The target is a translational machinery protein from Myxococcia.

Target sequence: MALHTVIWIDHSQARIFDFDDESVHEVDVEAPHRHVRSRAAVSGRKEDSSGFFHDVAEKLNADHELLITGPSDAKLGLIKHIHAHHAALVPNIVGVETVDHPSDGQIVAYAKKYFRAADRLR

Starting nanobody, numbered sequentially along the chain: EVQLVESGGGLVEAGGSLRLSCVASGLTSSIAAMAWFRQVPGQEREFVSHILWDVGLPYYADSVKGRFTISRDNAKNAMYLQMNELKPDDTAVYYCAATLKGGRFGIRPRNYRFWGQGTQVTVSS

Predicted structure:
């Protein structure tokens, strides 16, 4: 029995869904808010999202196949972060897809369709 | 019809180098990832490397890391494998594999829908 995870991530948050045929479990991670305040040019290095990506990676199941989704480049940032700092998860990443601002139900439905289609012979 | 054509295999002495190429044609959508696998007769296909197409981000099996370099050319729909410091244990048929957007990738052969016919690499001691 294969267990699956879909992550939907943008620069503000990640929604992580662990699921099988019968159940879904959601965990959310929010990006830190400190970088939104106006600053002089001296503060440029505080705009790094690596702490957020670390928090997301720490919530992922190393036993699950991972589908990473999102509307923009945050998903690519997460993938780069996992490659650099969480190498044990890299073999679990099986897909990267652009998905624009779905409801929770929409992302779970998308992921279920994605994993069903990928598992069938053609 | 999606087709993958490998080239660049051959016979080389241990410590030598080869460069493999794979050209994709007949694409119905964008490439998500391409990969190299290798196979010795009587064994299952072994993961060598893959590259995520949009970002050019490579990943390697431990056995080849530091010796092999994967790259791609978006304009030509081509993937390359530079193989340096070749060892007799690298002797195998090397296969190009691909998946298009919406498909799976990763380290398992069954994740990839499209396959080339393979190119032989033989490393003599």
């Amino acid at each position: 029995m294969a267990l699956h995870t879909v992550i939907w991530i943008d620069h503000s948050q990640a929604r992580i869904f662990d699921f099988d045929d019968e159940s879904v479990h959601e965990v959310d991670v929010e990006a830190p808010h400190r970088h939104v305040r106006s600053r002089a040019a001296v503060s440029g290095r505080k705009e790094d999202s690596s702490g957020f990506f670390h928090d997301v990676a720490e919530k992922l199941n190393a036993d699950h196949e991972l589908l990473i989704t999102g509307p923009s480049d945050a998903k690519l940032g997460l993938i780069k972060h996992i490659h650099a700092h969480h190498a044990a998860l890299v073999p679990n990443i099986v897909g990267v897809e652009t998905v624009d601002h779905p409801s929770d139900g929409q992302i779970v439905a998308y992921a279920k369709k994605y994993f069903r289609a990928a598992d069938r012979l053609r | 019809e999606v087709q993958l054509v490998e080239s660049g295999g051959g016979l080389v002495e241990a410590g030598g180098s080869l460069r493999l190429s794979c050209v994709a044609s007949g694409l119905t959508s964008s490439i998500a990832a391409m990969a190299w696998f290798r196979q010795v007769p009587g064994q299952e296909r072994e993961f060598v490397s893959h590259i995520l197409w949009d970002v050019g981000l490579p990943y390697y099996a431990d056995s080849v890391k530091g010796r092999f370099t994967i790259s791609r050319d978006n304009a030509k729909n081509a993937m390359y494998l530079q193989m340096n410091e070749l060892k007799p244990d690298d002797t195998a048929v090397y296969y190009c594999a691909a998946t298009l957007k919406g498909g799976r990738f990763g380290i398992r052969p069954r994740n990839y829908r499209f396959w080339g016919q393979g190119t032989q690499v033989t490393v003599s001691s």

Every structure and change in binding here is a computational prediction, unconfirmed by measurement.

## Round 1: G102D

We begin in the binder's CDR3 with G102D, and the predicted binding is greatly weakened relative to the starting design, our reference. G102 hydrogen-bonds through its backbone to the target's E97. With aspartate, no reliable bound arrangement emerges, perhaps because this spot beside a glutamate accommodates a polar, negative group poorly. We keep glycine.

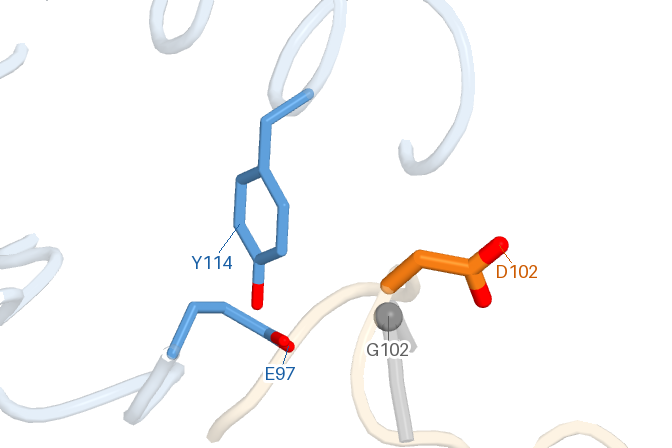
G102D, laid onto the earlier pose near target E97 and Y114, with the old side chain gray, the new one orange and target residues blue. The close-ups each come from a single predicted structure, whose polar contacts are dashed; some don't hold up in repeat predictions, and the text doesn't count them.

## Round 2: R113K

Relative to the reference, R113K in CDR3 makes the predicted interaction neither stronger nor weaker. The arginine rests against the target's R122, putting two positive charges close together, while lysine makes no lasting contact. Lost packing and relieved repulsion may cancel, or both may be minor. R113 stays.

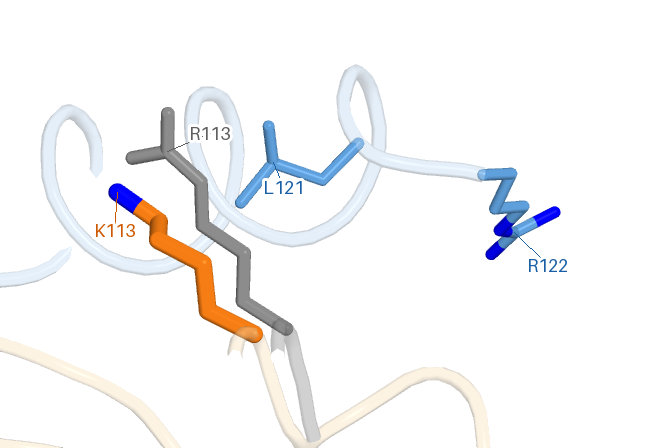
R113K beside target L121 and R122.

## Round 3: F105M

Carrying F105M in CDR3, the binder is expected to attach about as firmly as before. F105 lies along the target's I93, V94, G95 and V96, with a backbone-to-backbone hydrogen bond to V94. Methionine keeps that bond but covers only V94 and G95, and a few contacts shift elsewhere. A flexible hydrophobic chain seems adequate, but we retain phenylalanine.

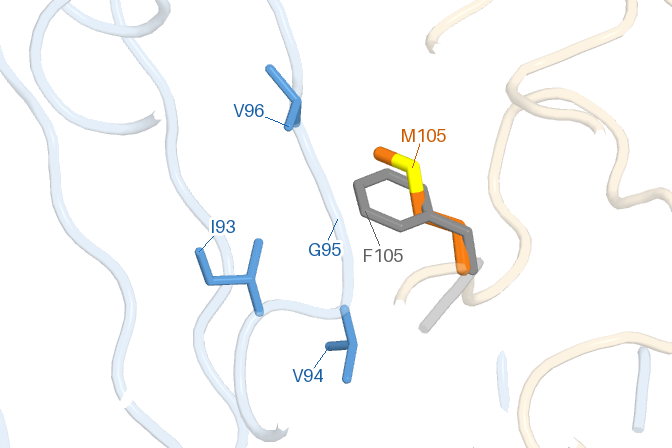
F105M with target I93, V94, G95 and V96.

## Round 4: F105I

Once F105I is made, the binder is predicted to grip far more loosely than the reference does. Where phenylalanine pairs with the target's V94 backbone, the isoleucine variant cannot be placed with confidence. Since methionine is tolerated, branching close to the backbone may be the trouble. The reference stands.

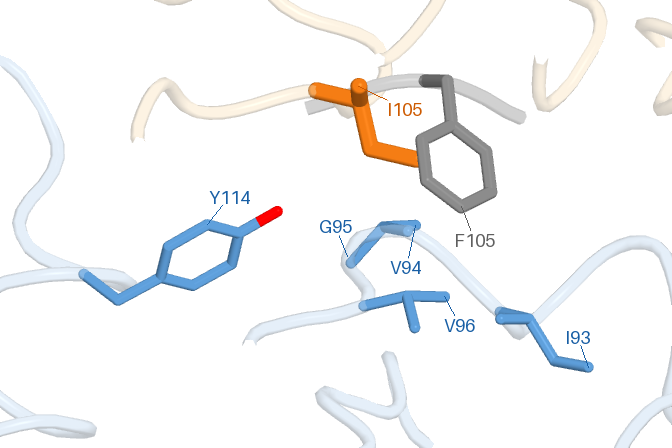
F105I with target I93 through V96 and Y114.

## Round 5: L52F

Built from the reference, the L52F variant is the stronger predicted binder. In CDR2, leucine only grazes the target's I79, whereas phenylalanine packs against L76 and I79 on a helix and V96 on a strand. The larger ring probably fills hydrophobic space between them, although the binder's V55 loses touch with target L76. We carry L52F forward.

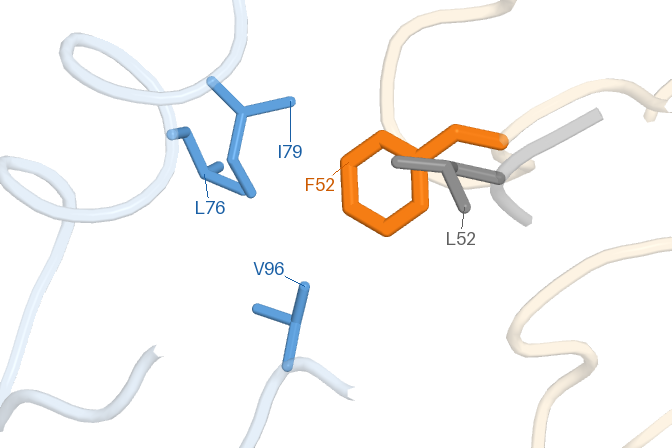
L52F with target L76, I79 and V96.

## Round 6: V55I

For V55I, also in CDR2, the prediction is improved binding. In the current reference, valine leans on the target's K80, and so does isoleucine. The extra carbon may cover the lysine's hydrocarbon stem better, though the unchanged contacts do not establish that. V55I joins the reference.

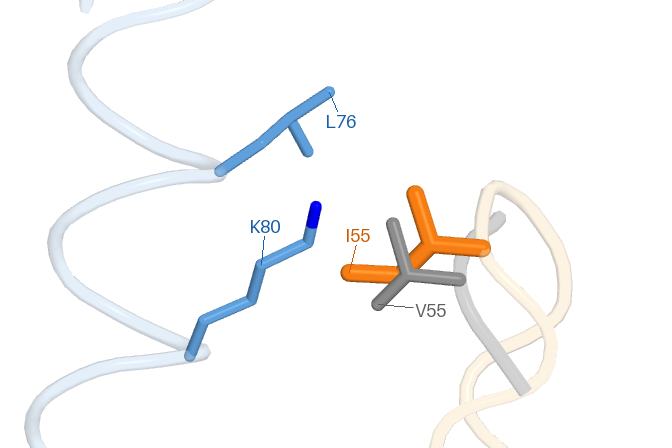
V55I near target L76 and K80.

## Round 7: R113Q

Compared with the reference, R113Q leaves the modelled interaction about as strong. The binder's arginine now just brushes target L121, and glutamine finds no steady partner, while the binder's R110 gains contact with target R122. Together with the lysine result, this suggests position 113 contributes little. We keep arginine.

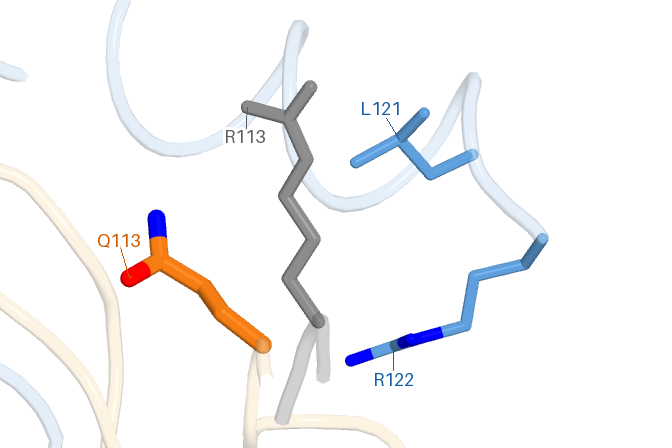
R113Q beside target L121 and R122.

## Round 8: L57V

With L57V in CDR2, the binder is expected to attach much less firmly. Leucine spans I79, K80 and H83 on the target's helix, but valine reaches only H83. Both are hydrophobic, so the shorter reach is the likely cause. Leucine stays.

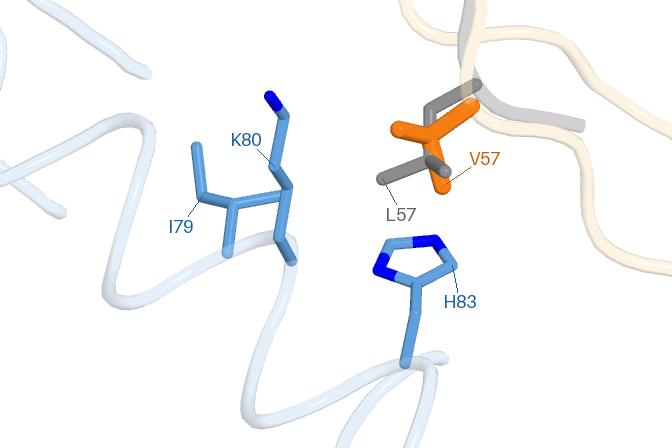
L57V with target I79, K80 and H83.

## Round 9: R104D

Once R104D is made in CDR3, the computed grip is looser than the reference's. Arginine forms salt bridges with the target's E65 and D119 and lies against Y114 and A118. With aspartate the binder adopts a different pose, where this residue meets target V96, E97 and T98. New hydrogen bonds to T98 apparently cannot offset the lost contacts and the like charge of E97. We set it aside.

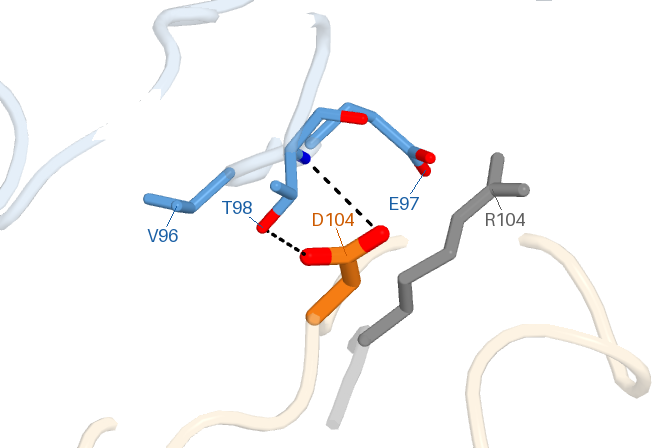
R104D near target V96, E97 and T98, with the old binder laid onto the new pose.

## Round 10: G102S

The G102S variant, made from the reference, is predicted to be a much weaker binder. Glycine's backbone bond to target E97 gives way to a complex with no dependable pose. Serine is uncharged, so repulsion cannot explain both this and the aspartate result. Burying a polar group may be the shared cost. Glycine remains.

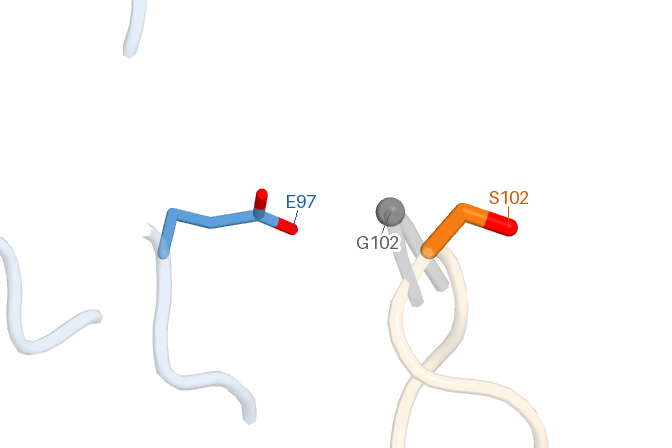
G102S beside target E97.

## Round 11: G102A

For G102A, predicted binding is essentially unchanged. Alanine preserves the backbone hydrogen bond to target E97, and the binder's D54 picks up contact with target L76. There seems to be room for a methyl group, though not for the larger, polar side chains tried. With no gain, we keep glycine.

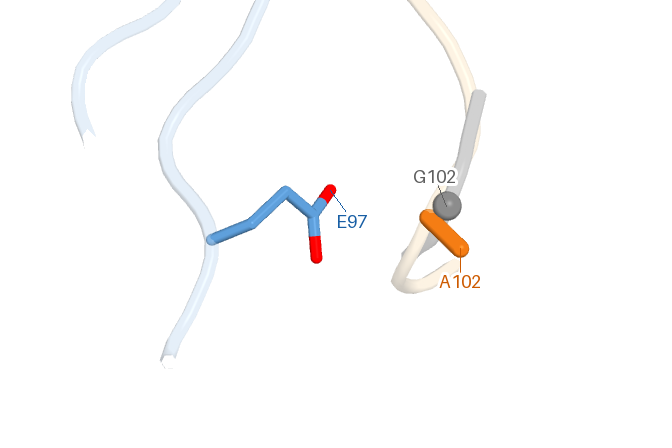
G102A beside target E97.

## Round 12: F105Y

Relative to the reference, F105Y strengthens the predicted interaction. Tyrosine keeps the backbone bond to target V94 and the packing along I93 to G95, but loses V96. Elsewhere, the binder's D54 meets target L76, and its P58 backbone hydrogen-bonds to target H83. The new hydroxyl has no evident partner, so the benefit may come from subtle resettling. We adopt F105Y.

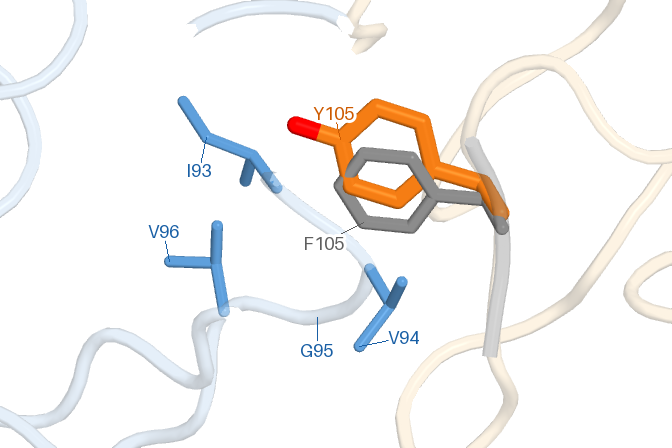
F105Y with target I93, V94, G95 and V96.

## Round 13: L57T

Carrying L57T, the binder is predicted to hold on far less firmly. Threonine keeps target H83 but gives up I79 and K80, and the binder's D54 parts from target L76. Threonine is shaped like valine and loses the same contacts, which again points to insufficient reach. We retain leucine.

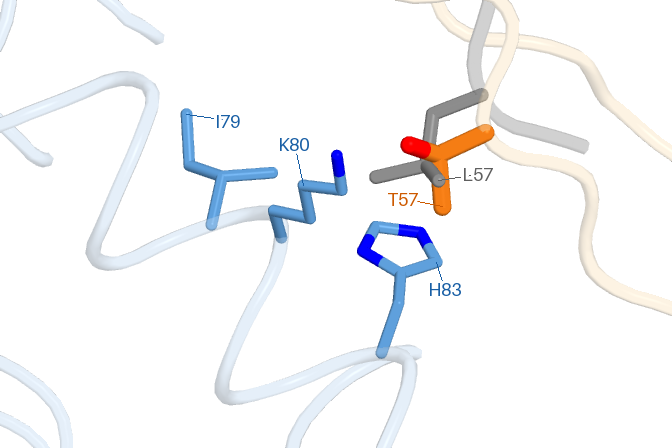
L57T with target I79, K80 and H83.

## Round 14: D54Q

With D54Q in CDR2, the expected grip is about as tight as the reference's. Aspartate and glutamine both rest on the target's L76. Neither the negative charge nor the exact length appears important for this contact, and D54 stays.

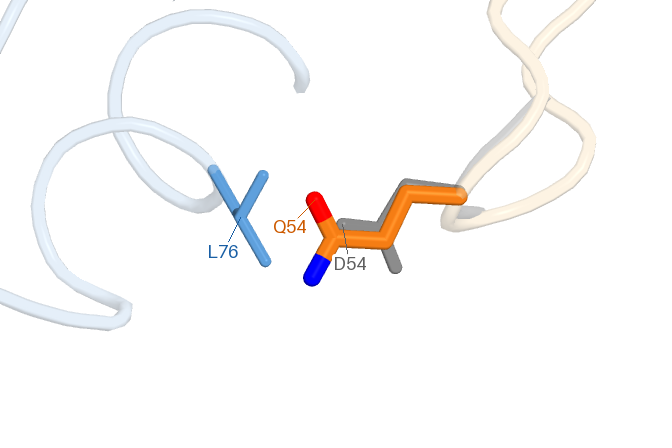
D54Q beside target L76.

## Round 15: R104L

Derived from the reference, the R104L variant is the stronger binder in prediction. Leucine gives up the salt bridge to target E65, keeps the packing on V94, Y114 and A118, and adds F115 and R122. The binder's R110 and N111 also gain hydrogen bonds to target R122. This largely nonpolar patch seems to reward hydrophobic fit over charge pairing. R104L is carried forward.

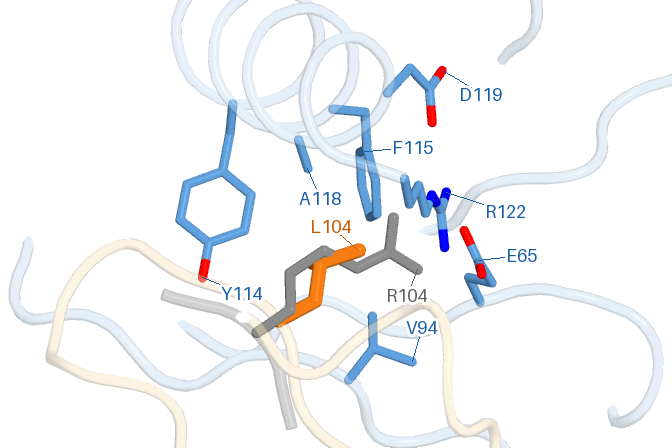
R104L among target E65, V94, Y114, F115, A118, D119 and R122.

## Round 16: L57E

For L57E, the prediction is sharply weakened binding. Glutamate touches target K80 without forming a salt bridge, and loses I79 and H83. Among other shifts, the binder's I55 leaves target K80 and its P58 loses the bond to target H83. A carboxylate probably cannot replace leucine's hydrophobic cover of this helix. The reference stands.

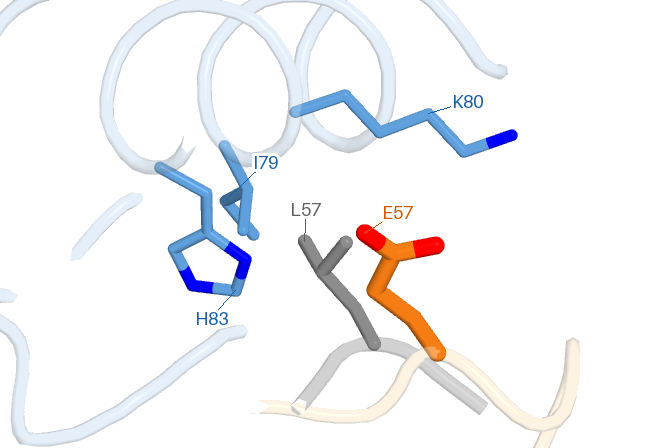
L57E with target I79, K80 and H83.

## Round 17: L104I

Against the reference, L104I makes the computed interaction neither stronger nor weaker. Isoleucine retains target V94, Y114, A118 and R122, missing only F115. The patch appears to accept either hydrophobic shape, and we keep leucine.

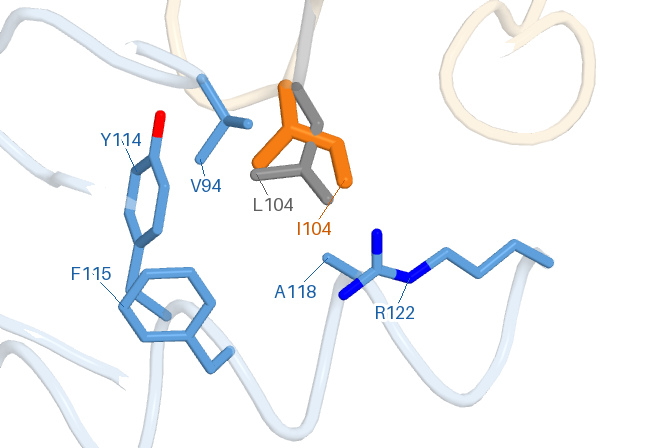
L104I among target V94, Y114, F115, A118 and R122.

## Round 18: Y105P

Once Y105P is made, the binder is expected to grip much more loosely. No trustworthy bound pose emerges. Proline removes the ring that lies along target I93 to G95, restricts the backbone and lacks an amide hydrogen, so it plausibly disrupts the pairing with target V94. Tyrosine stays.

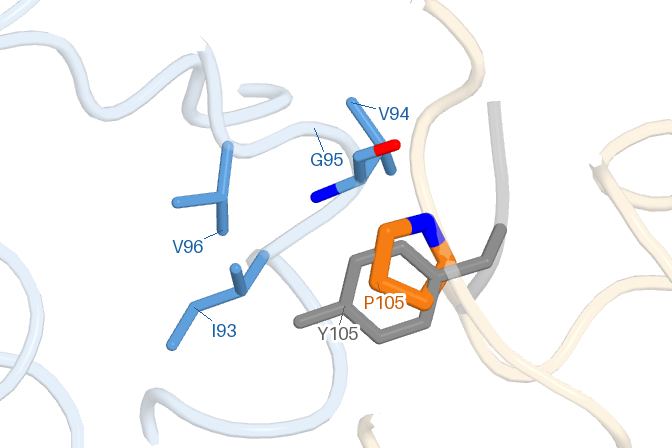
Y105P, laid onto the earlier pose, with target I93 through V96.

## The resulting design

The best design carries L52F/V55I/R104L/F105Y. It is predicted to bind far better than the starting nanobody, with a confidently modelled interface.

Final sequence: EVQLVESGGGLVEAGGSLRLSCVASGLTSSIAAMAWFRQVPGQEREFVSHIFWDIGLPYYADSVKGRFTISRDNAKNAMYLQMNELKPDDTAVYYCAATLKGGLYGIRPRNYRFWGQGTQVTVSS

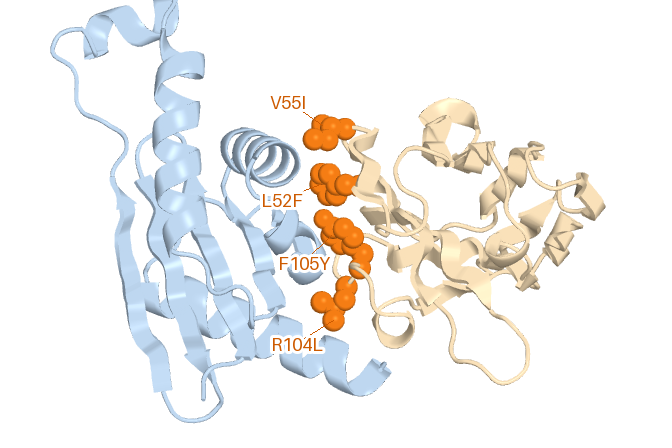
The whole final complex, with the target pale blue, the binder pale orange and the substituted side chains as orange spheres.

So what does this target want? The predictions favor hydrophobic packing supported by backbone hydrogen bonds. In the binder's CDR2, that means an aromatic ring at 52 bridging target L76, I79 and V96, isoleucine at 55 against target K80, and leucine at 57 spanning target I79, K80 and H83.

In CDR3, they favor glycine or alanine at 102 beside target E97, and leucine or isoleucine at 104 against target V94, Y114 and A118. Tyrosine does best at 105, pairing its backbone with target V94. Binder positions 54 and 113 are indifferent to the substitutions tried.

The predictions argue against shorter or acidic side chains at binder position 57, polar ones at 102, aspartate at 104, and isoleucine or proline at 105.